Side-chain swaps in a nanobody against a pyrin domain-containing protein

Our target is a pyrin domain-containing protein from Metatheria, possibly just one domain of it: KSKTPVAMDQHLTSSLDELVEHELRKFKRKLYHIALKKCYKPIPWGKLEPAHCDDLAQMLVKYYGEKYALEVTLKVLKAIHQQDVADMLLKKIQQGESGLGLSLSP

Our starting nanobody, numbered sequentially along the chain, is: QVQLVETGGGLVQAGGSLRLSCATSGFTVANYISGWYRQAPGKERELVASIITEELIAYADSVKGRFTISRDNAKNTISLEMNSLKPDDTAVYYCNIVSLFNGGVRNWGQGTQVTVSS

The predicted pose of the binder on its target:
């Protein structure tokens, strides 16, 4: 049975929605300071700080494209010790389904 | 077109090791999310391991610490090193890729049998 593909920003939004307020704040701070590949610029703090999860996800895709947005999101989640959220995100992308809440360790 | 061919399966005693390899052609493997799945008789196919970069890897709980997924971009291969094998690891193992470019299109290999005897 074929499924309509879920857009990358929707996958990212779902994962970021798993973070409570202080965790999302940590995500934004780490994202702002994370090392990026050449040719990419950081999202300005003035845009990051007030963003809700859906806006943040859209900015990630806009600034970095789908694959690198996913890579950066996973990297930041891991760095702020949200490995369970990162594992779920990668699993959902690999499988094309909603996550099952299973824990996958590093 | 895109092809994935799994090799390296076989019969092994419990506690033993196997290394599975997935030869890929028709695409640049580095541009995809790669994974290994397995399916035991009478069970649903389950994700074993997933890799997007060498630093961004996920494993099923049942294989953590025993299995290692890797990717060789120069050779266009995806590998699964399996150590401390258990009879419960007996299954057909499939490699898989996900194309983010085409809305998440997935491609599968034909599988390789792994049988772990007690």
């Amino acid at each position: 049975k074929s499924k309509t593909p879920v857009a990358m920003d929707q996958h990212l939004t779902s994962s970021l929605d798993e973070l409570v307020e202080h965790e999302l704040r940590k995500f934004k701070r780490k994202l702002y300071h994370i090392a990026l590949k050449k040719c990419y610029k950081p999202i300005p703090w003035g845009k990051l700080e007030p963003a809700h999860c859906d806006d943040l996800a859209q900015m990630l895709v806009k600034y970095y494209g789908e694959k690198y947005a996913l890579e950066v999101t996973l990297k930041v989640l891991k760095a702020i010790h949200q490995q369970d959220v990162a594992d779920m995100l990668l699993k959902k992308i690999q499988q094309g389904e909603s996550g099952l809440g299973l824990s996958l360790s590093p | 077109q895109v092809q994935l061919v799994e090799t390296g399966g076989g019969l092994v005693q419990a506690g033993g090791s196997l290394r599975l390899s997935c030869a890929t052609s028709g695409f640049t493997v580095a541009n995809y999310i790669s994974g290994w799945y397995r399916q035991a008789p009478g069970k649903e196919r389950e994700l074993v391991a997933s890799i997007i970069t060498e630093e961004l890897i996920a494993y099923a709980d049942s294989v953590k610490g025993r299995f290692t997924i890797s990717r060789d971009n120069a050779k266009n291969t995806i590998s699964l090193e399996m150590n401390s094998l258990k009879p419960d690891d007996t299954a057909v193992y499939y490699c898989n890729i996900v194309s983010l470019f085409n809305g998440g299109v997935r491609n599968w290999g034909q599988g390789t049998q792994v049988t772990v005897s007690s």

Every structure and outcome here is a computed prediction, and none has been checked at the bench.

Step 1. With L56F and R106T installed, the nanobody is predicted to be a far inferior binder. In the starting design, our first incumbent, L56 of CDR2 rests against the target's helical residues E71 and L74. R106 of CDR3 hydrogen-bonds to the target backbone at I93, Q94 and Q95, where a helix ends. The variant has no reliable docked position. Threonine is probably too short to replace arginine, but we cannot yet divide the blame.

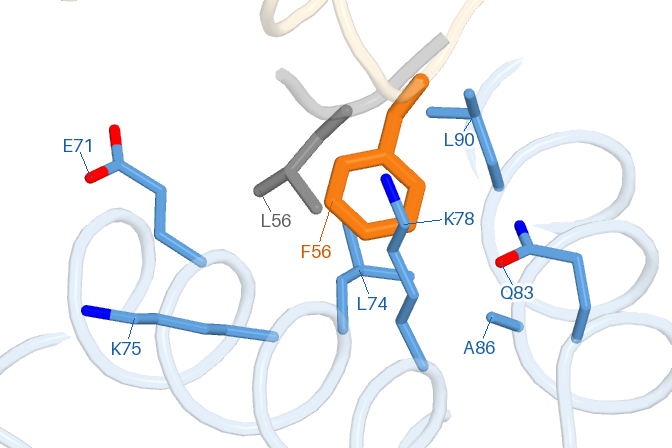
L56F beside target E71, L74, K75 and K78, with the old side chain gray, the new one orange and target residues blue. Throughout, dashed lines are the polar contacts of just the one model drawn; the description keeps to bonds found in a majority of the models.

Step 2. The variant carrying S34R, I52L and A58D shows a large predicted loss of affinity. In the incumbent, I52 of CDR2 lies against target L70, E71 and L90. The binder's S34 only grazes target Q94, and its A58 grazes D87 and L90. After the swaps, no convincing complex forms. Arginine may be too bulky, or aspartate may repel the target's D87, but neither idea is tested separately.

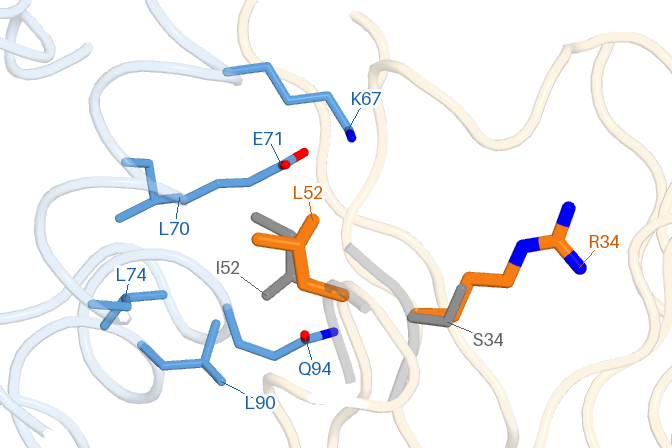
I52L and S34R in superimposed designs, near target L70, E71, L90 and Q94.

Step 3. With Y32K, the binder is expected to hold the target much less firmly. Y32, in CDR1, makes only a glancing contact with target K67, yet the variant cannot be placed with confidence. So slight a contact does not explain the result. Perhaps the tyrosine supports its own loop, or the new positive charge is unwelcome near K67.

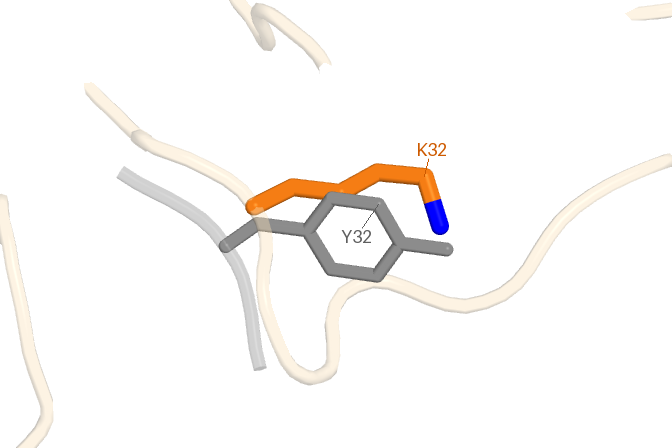
Y32K, with no target residue close enough to be drawn.

Step 4. Binding under Y59W is predicted to be severely impaired. This CDR2 tyrosine has no consistent partner on the target, and still the larger tryptophan leaves the docking uncertain. The contacts offer no explanation.

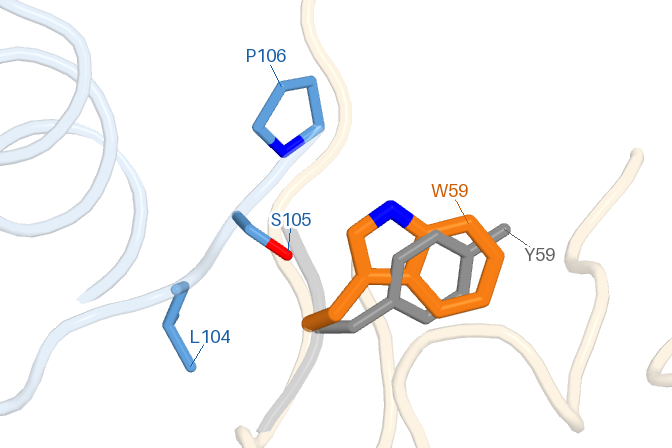
Y59W in superimposed designs, with target L104, S105 and P106.

Step 5. For predicted binding, I33R with R106P is very harmful. I33 of CDR1 makes a hydrophobic contact with target I93, and R106 holds the backbone of that same helix end. The variant finds no dependable fit. Either swap could be responsible, since arginine brings a charge to a greasy contact and proline has no hydrogen bond to donate.

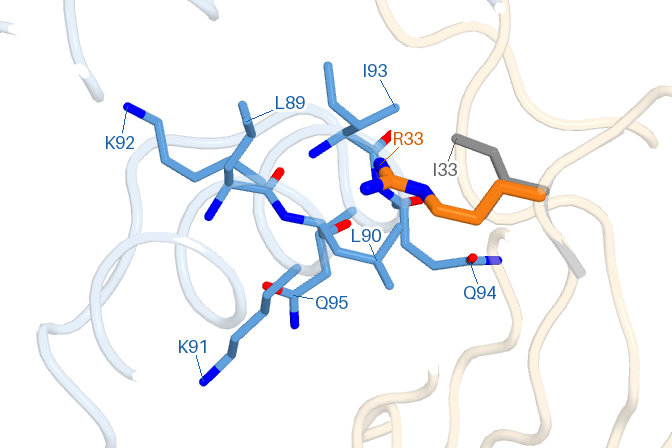
I33R in superimposed designs, beside target L90, I93 and Q94.

Step 6. As I read the prediction, S50H is a major loss for binding. The small S50 of CDR2 sits against target L90 and Q94 and hydrogen-bonds to Q94. With histidine, the model no longer settles on a complex. I infer that the ring is too large for a spot where serine both fits and bonds.

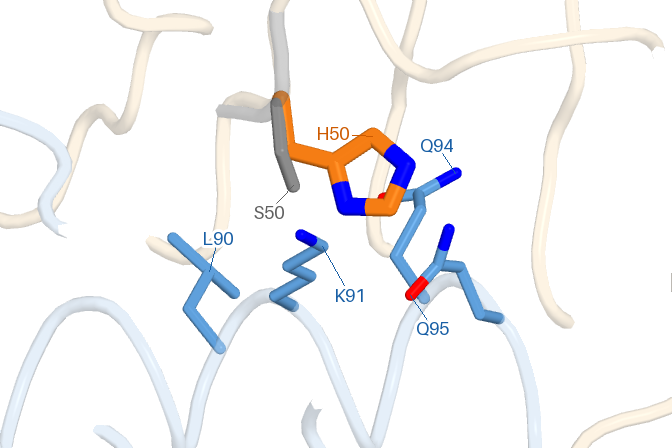
S50H in superimposed designs, near target L90, K91 and Q94.

Step 7. With G103L and G104R installed, the nanobody is predicted to be a superior binder. Of these CDR3 glycines, G103 just brushes target P5 and G104 has no lasting contact. Now L103 nestles against target M8 and I93, and R104 leans on P5 in the target's N-terminal loop.

Elsewhere, the binder's F101 gains contact with target K67, while its T53 leaves E71, its L100 leaves M8, and its R106 loses the bond to Q95. Covering more nonpolar surface plausibly outweighs those losses. We carry both swaps forward in a new incumbent.

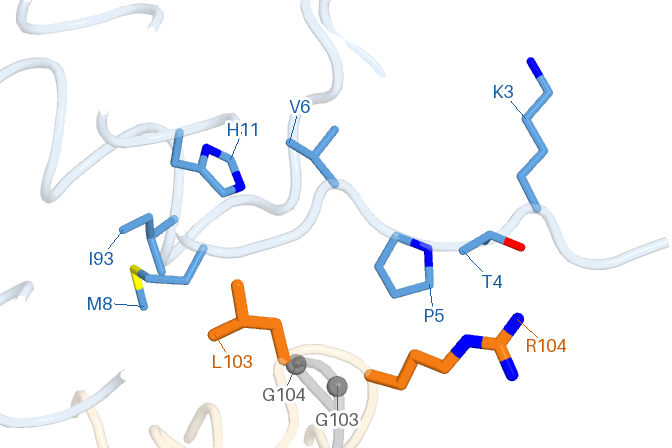
G103L and G104R in superimposed designs, with target P5, M8 and I93.

Step 8. The R106T variant shows a large predicted loss of affinity. The incumbent's arginine hydrogen-bonds to the backbone of target I93 and Q94, whereas threonine keeps no stable contact. The binder shifts: its L103 picks up target A7, but its I33 loses I93 and its S50 no longer sits snugly against L90 and Q94.

This time the swap stands alone. Helix ends expose backbone carbonyls that suit a long, positive donor, so R106 probably anchors the whole arrangement.

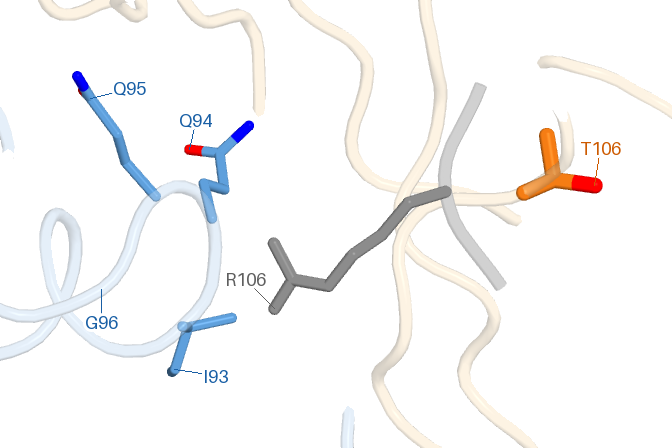
R106T beside target I93, Q94, Q95 and G96.

Step 9. With S34A, the binder is expected to hold the target about as firmly. Serine and alanine at this CDR1 position both just skim target Q94, so the hydroxyl appears dispensable. We keep the incumbent.

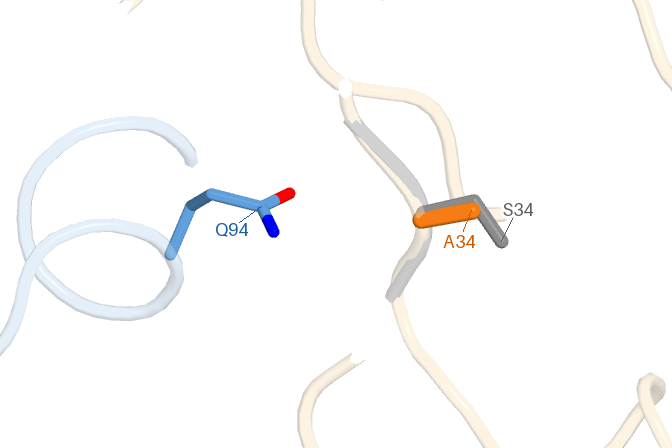
S34A next to target Q94.

Step 10. Binding under A30Y and R104S is predicted to be preserved. In CDR1, A30 hardly reaches target K67, whereas Y30 lies along it and hydrogen-bonds to both K67 and K37. In CDR3, serine gives up most of the arginine's contact with target P5. A gain and a loss may cancel, or both may be minor. Neither swap is kept.

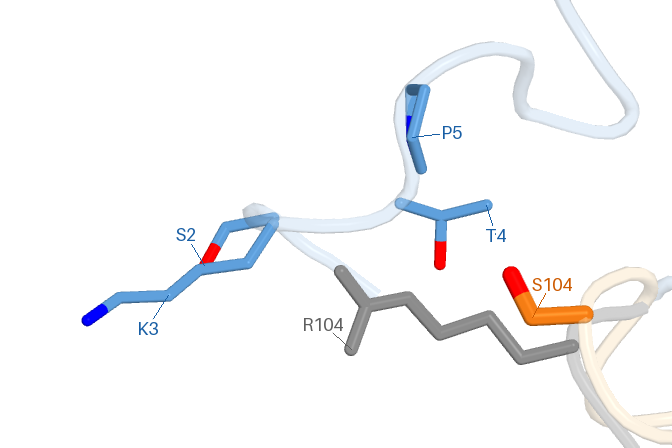
R104S near target K3, T4 and P5.

Step 11. For predicted binding, I52Y with L56R is very harmful. The binder's I52 touches target L70, E71 and L90; tyrosine gives up both leucines, contacting K67 and E71 and hydrogen-bonding to E71. The binder's L56 covers target E71, L74 and K75; arginine keeps L74 and bonds to the E71 backbone.

The binder's E55 also loses its backbone bond to target K78, and its L103 trades I93 for A7. The new hydrogen bonds apparently cannot pay for the disturbed hydrophobic fit.

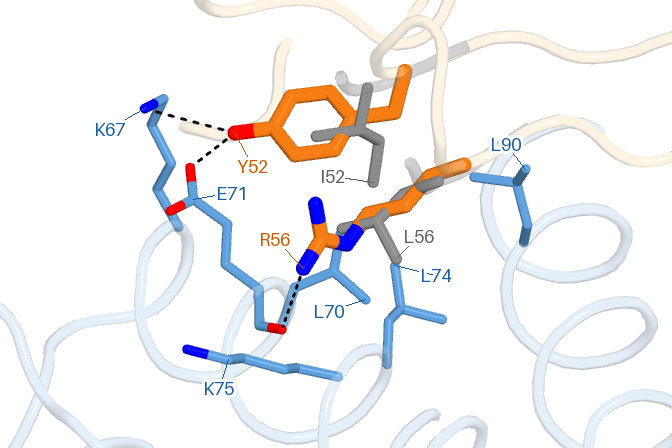
I52Y and L56R with target K67, L70, E71, L74 and L90.

Step 12. As I read the prediction, L100N is a major loss for binding. L100 of CDR3 lies against target K67, and with asparagine there is no trustworthy placement. Lysine has a long hydrocarbon stem beneath its charge, and I suspect leucine covers that stem in a way a small polar amide cannot.

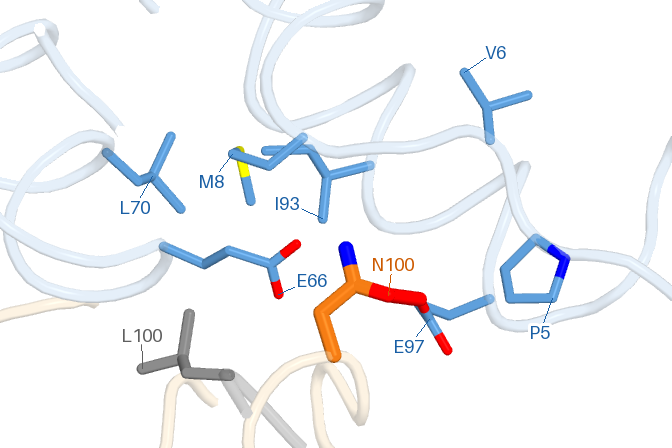
L100N near target M8, E66, L70 and I93.

Step 13. With S34G, Y59W and L100I installed, the nanobody is predicted to be an inferior binder. G34 skims target Q94 as serine does, I100 keeps target K67 and adds E66, and the binder's A30 gains a backbone bond to K67. However, the incumbent's Y59 has a backbone hydrogen bond to target K91, and W59 loses it. Given step 4, tryptophan is my suspect, though glycine's flexibility or isoleucine's shape could contribute.

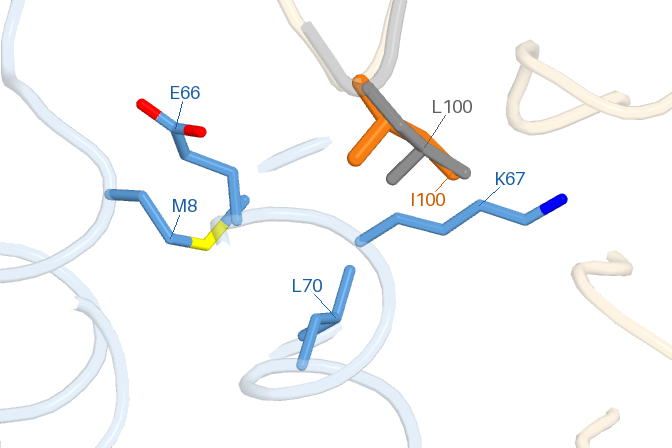
L100I with target M8, E66, K67 and L70.

Step 14. The I33L variant shows a predicted gain in affinity. Both side chains at this CDR1 position contact target L90, I93 and Q94, and the binder's T53 regains E71. With the partners unchanged, the likely reason is shape: leucine branches farther from the backbone and may settle more comfortably against the helix. This becomes the incumbent.

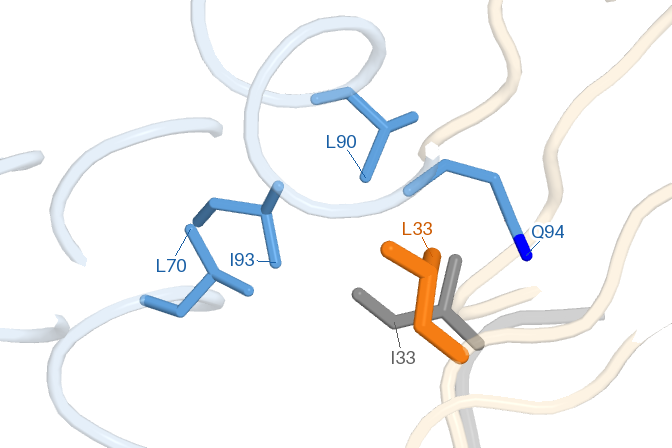
I33L among target L70, L90, I93 and Q94.

Step 15. With A30E and N31D, the binder is expected to hold the target about as firmly. Both original CDR1 residues only brush target K67. Now E30 makes a backbone hydrogen bond to it and D31 forms a salt bridge. The charges are complementary, but exposed ion pairs compete with water, which may be why nothing is gained. The incumbent stays.

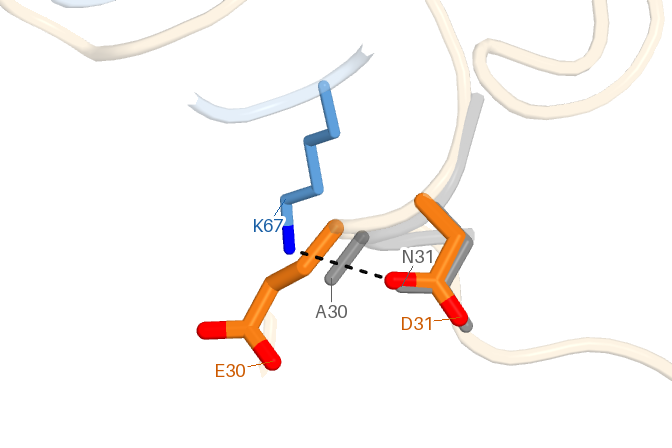
A30E and N31D beside target K67.

Step 16. Binding under L56V and R106V is predicted to be severely impaired. The incumbent's L56 spans target E71, L74 and K75, and its R106 bonds to the I93 and Q94 backbone. The variant has no credible docked arrangement. After step 8, losing arginine seems explanation enough, so we learn little about valine at 56.

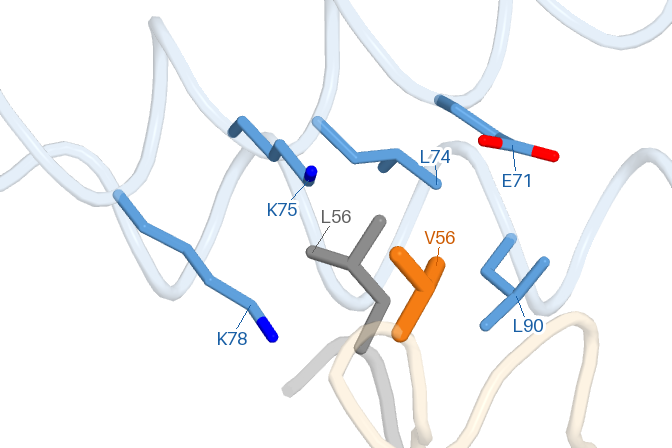
L56V with target E71, L74, K75 and K78.

Step 17. For predicted binding, the combination of N31D, I52L and I57A is beneficial. D31 turns a faint contact with target K67 into a salt bridge, and the binder's A30 adds a backbone bond to that lysine. L52 keeps target L70 and E71 but releases L90, while the binder's T53 slips off E71. Position 57 of CDR2 only grazes target D87 and L90, before and after.

The salt bridge is tempting to credit, but it also appears in step 15 without a net gain. All three swaps pass together into the new incumbent.

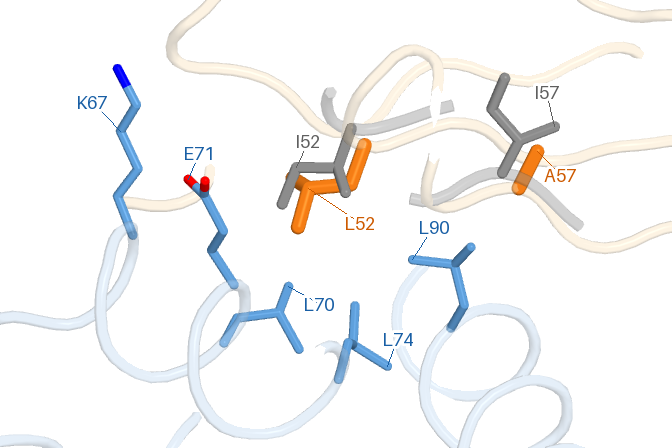
I52L and I57A, with target K67, L70, E71, L74 and L90.

Step 18. As I read the prediction, the set of L52I, L56N and A58N is a major loss for binding. In CDR2, I52 keeps target L70 and trades E71 for L90, and N56 keeps L74 but loses E71. The binder's A58 fits against target D87, L90 and K91, whereas N58 touches only D87.

The binder's S50 also loses its L90 contact and Q94 hydrogen bond, and its Y59 loses the bond to K91. Since isoleucine at 52 serves in earlier incumbents, I suspect the asparagines of unseating CDR2.

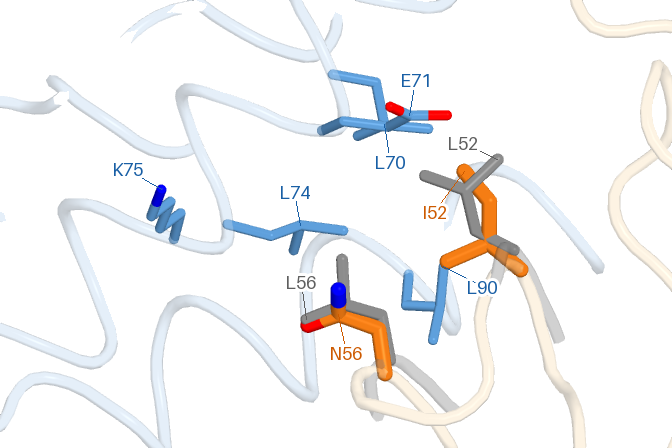
L52I and L56N near target L70, E71, L74 and L90.

Step 19. With S34A, T53N and L56F installed, the nanobody is predicted to be a roughly equivalent binder. A34 still skims target Q94, and N53 gives up threonine's faint contact with E71. F56 keeps target L74 and exchanges E71 for K75 and K78, while the binder's E55 loses its backbone bond to K78. Phenylalanine is tolerated in this company, which points toward R106T as the trouble in step 1. We keep the incumbent.

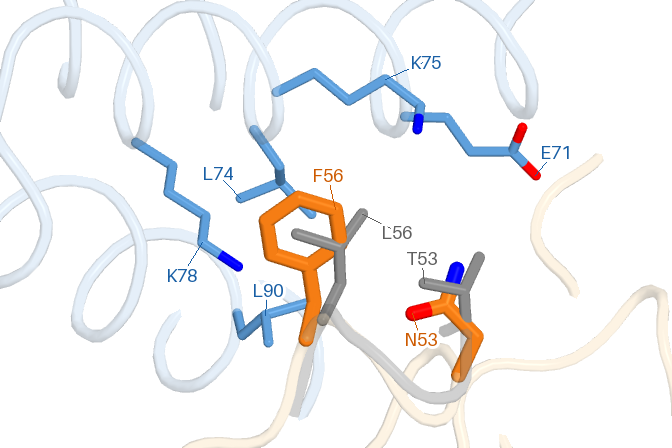
L56F and T53N, with target E71, L74, K75 and K78.

The best design overall is the incumbent from step 17, carrying N31D, I33L, I52L, I57A, G103L and G104R. Its interface is modelled with confidence, and it is predicted to bind far better than the start.

Its sequence is: QVQLVETGGGLVQAGGSLRLSCATSGFTVADYLSGWYRQAPGKERELVASILTEELAAYADSVKGRFTISRDNAKNTISLEMNSLKPDDTAVYYCNIVSLFNLRVRNWGQGTQVTVSS

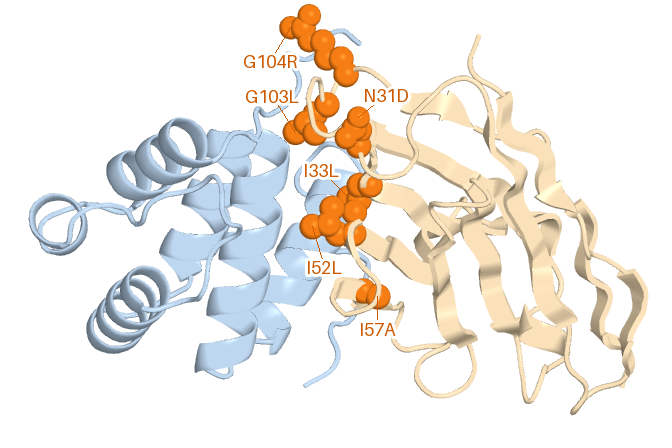
The whole final complex, with the target pale blue, the binder pale orange and side chains that differ from the start as orange spheres.

So what does this target want? Around its L90, I93 and Q94, the predictions favor a binder with leucine at 33, a small hydrogen-bonding serine at 50, and arginine at 106 to reach the backbone at the helix end. The binder's Y37, L47, N96 and V98 also gather around target Q94, though they go untested.

Along the target's L70, E71 and L74, the predictions favor hydrophobic binder residues: leucine or isoleucine at 52, and leucine or phenylalanine at 56, with a small alanine at 58 against D87, L90 and K91. At target K67 they favor a nonpolar residue at binder position 100 and accept aspartate at 31. Leucine at 103 and arginine at 104, favored as a pair, extend the interface to target P5, A7 and M8.

The swaps to avoid, on these predictions, are those that remove the binder's R106, crowd position 50 or make position 100 polar, and probably polar replacements at 52, 56 and 58. Y32 and Y59 are also best left alone despite their modest contacts. Throughout, the predictions favor a close fit and a secure anchor over simply adding hydrogen bonds.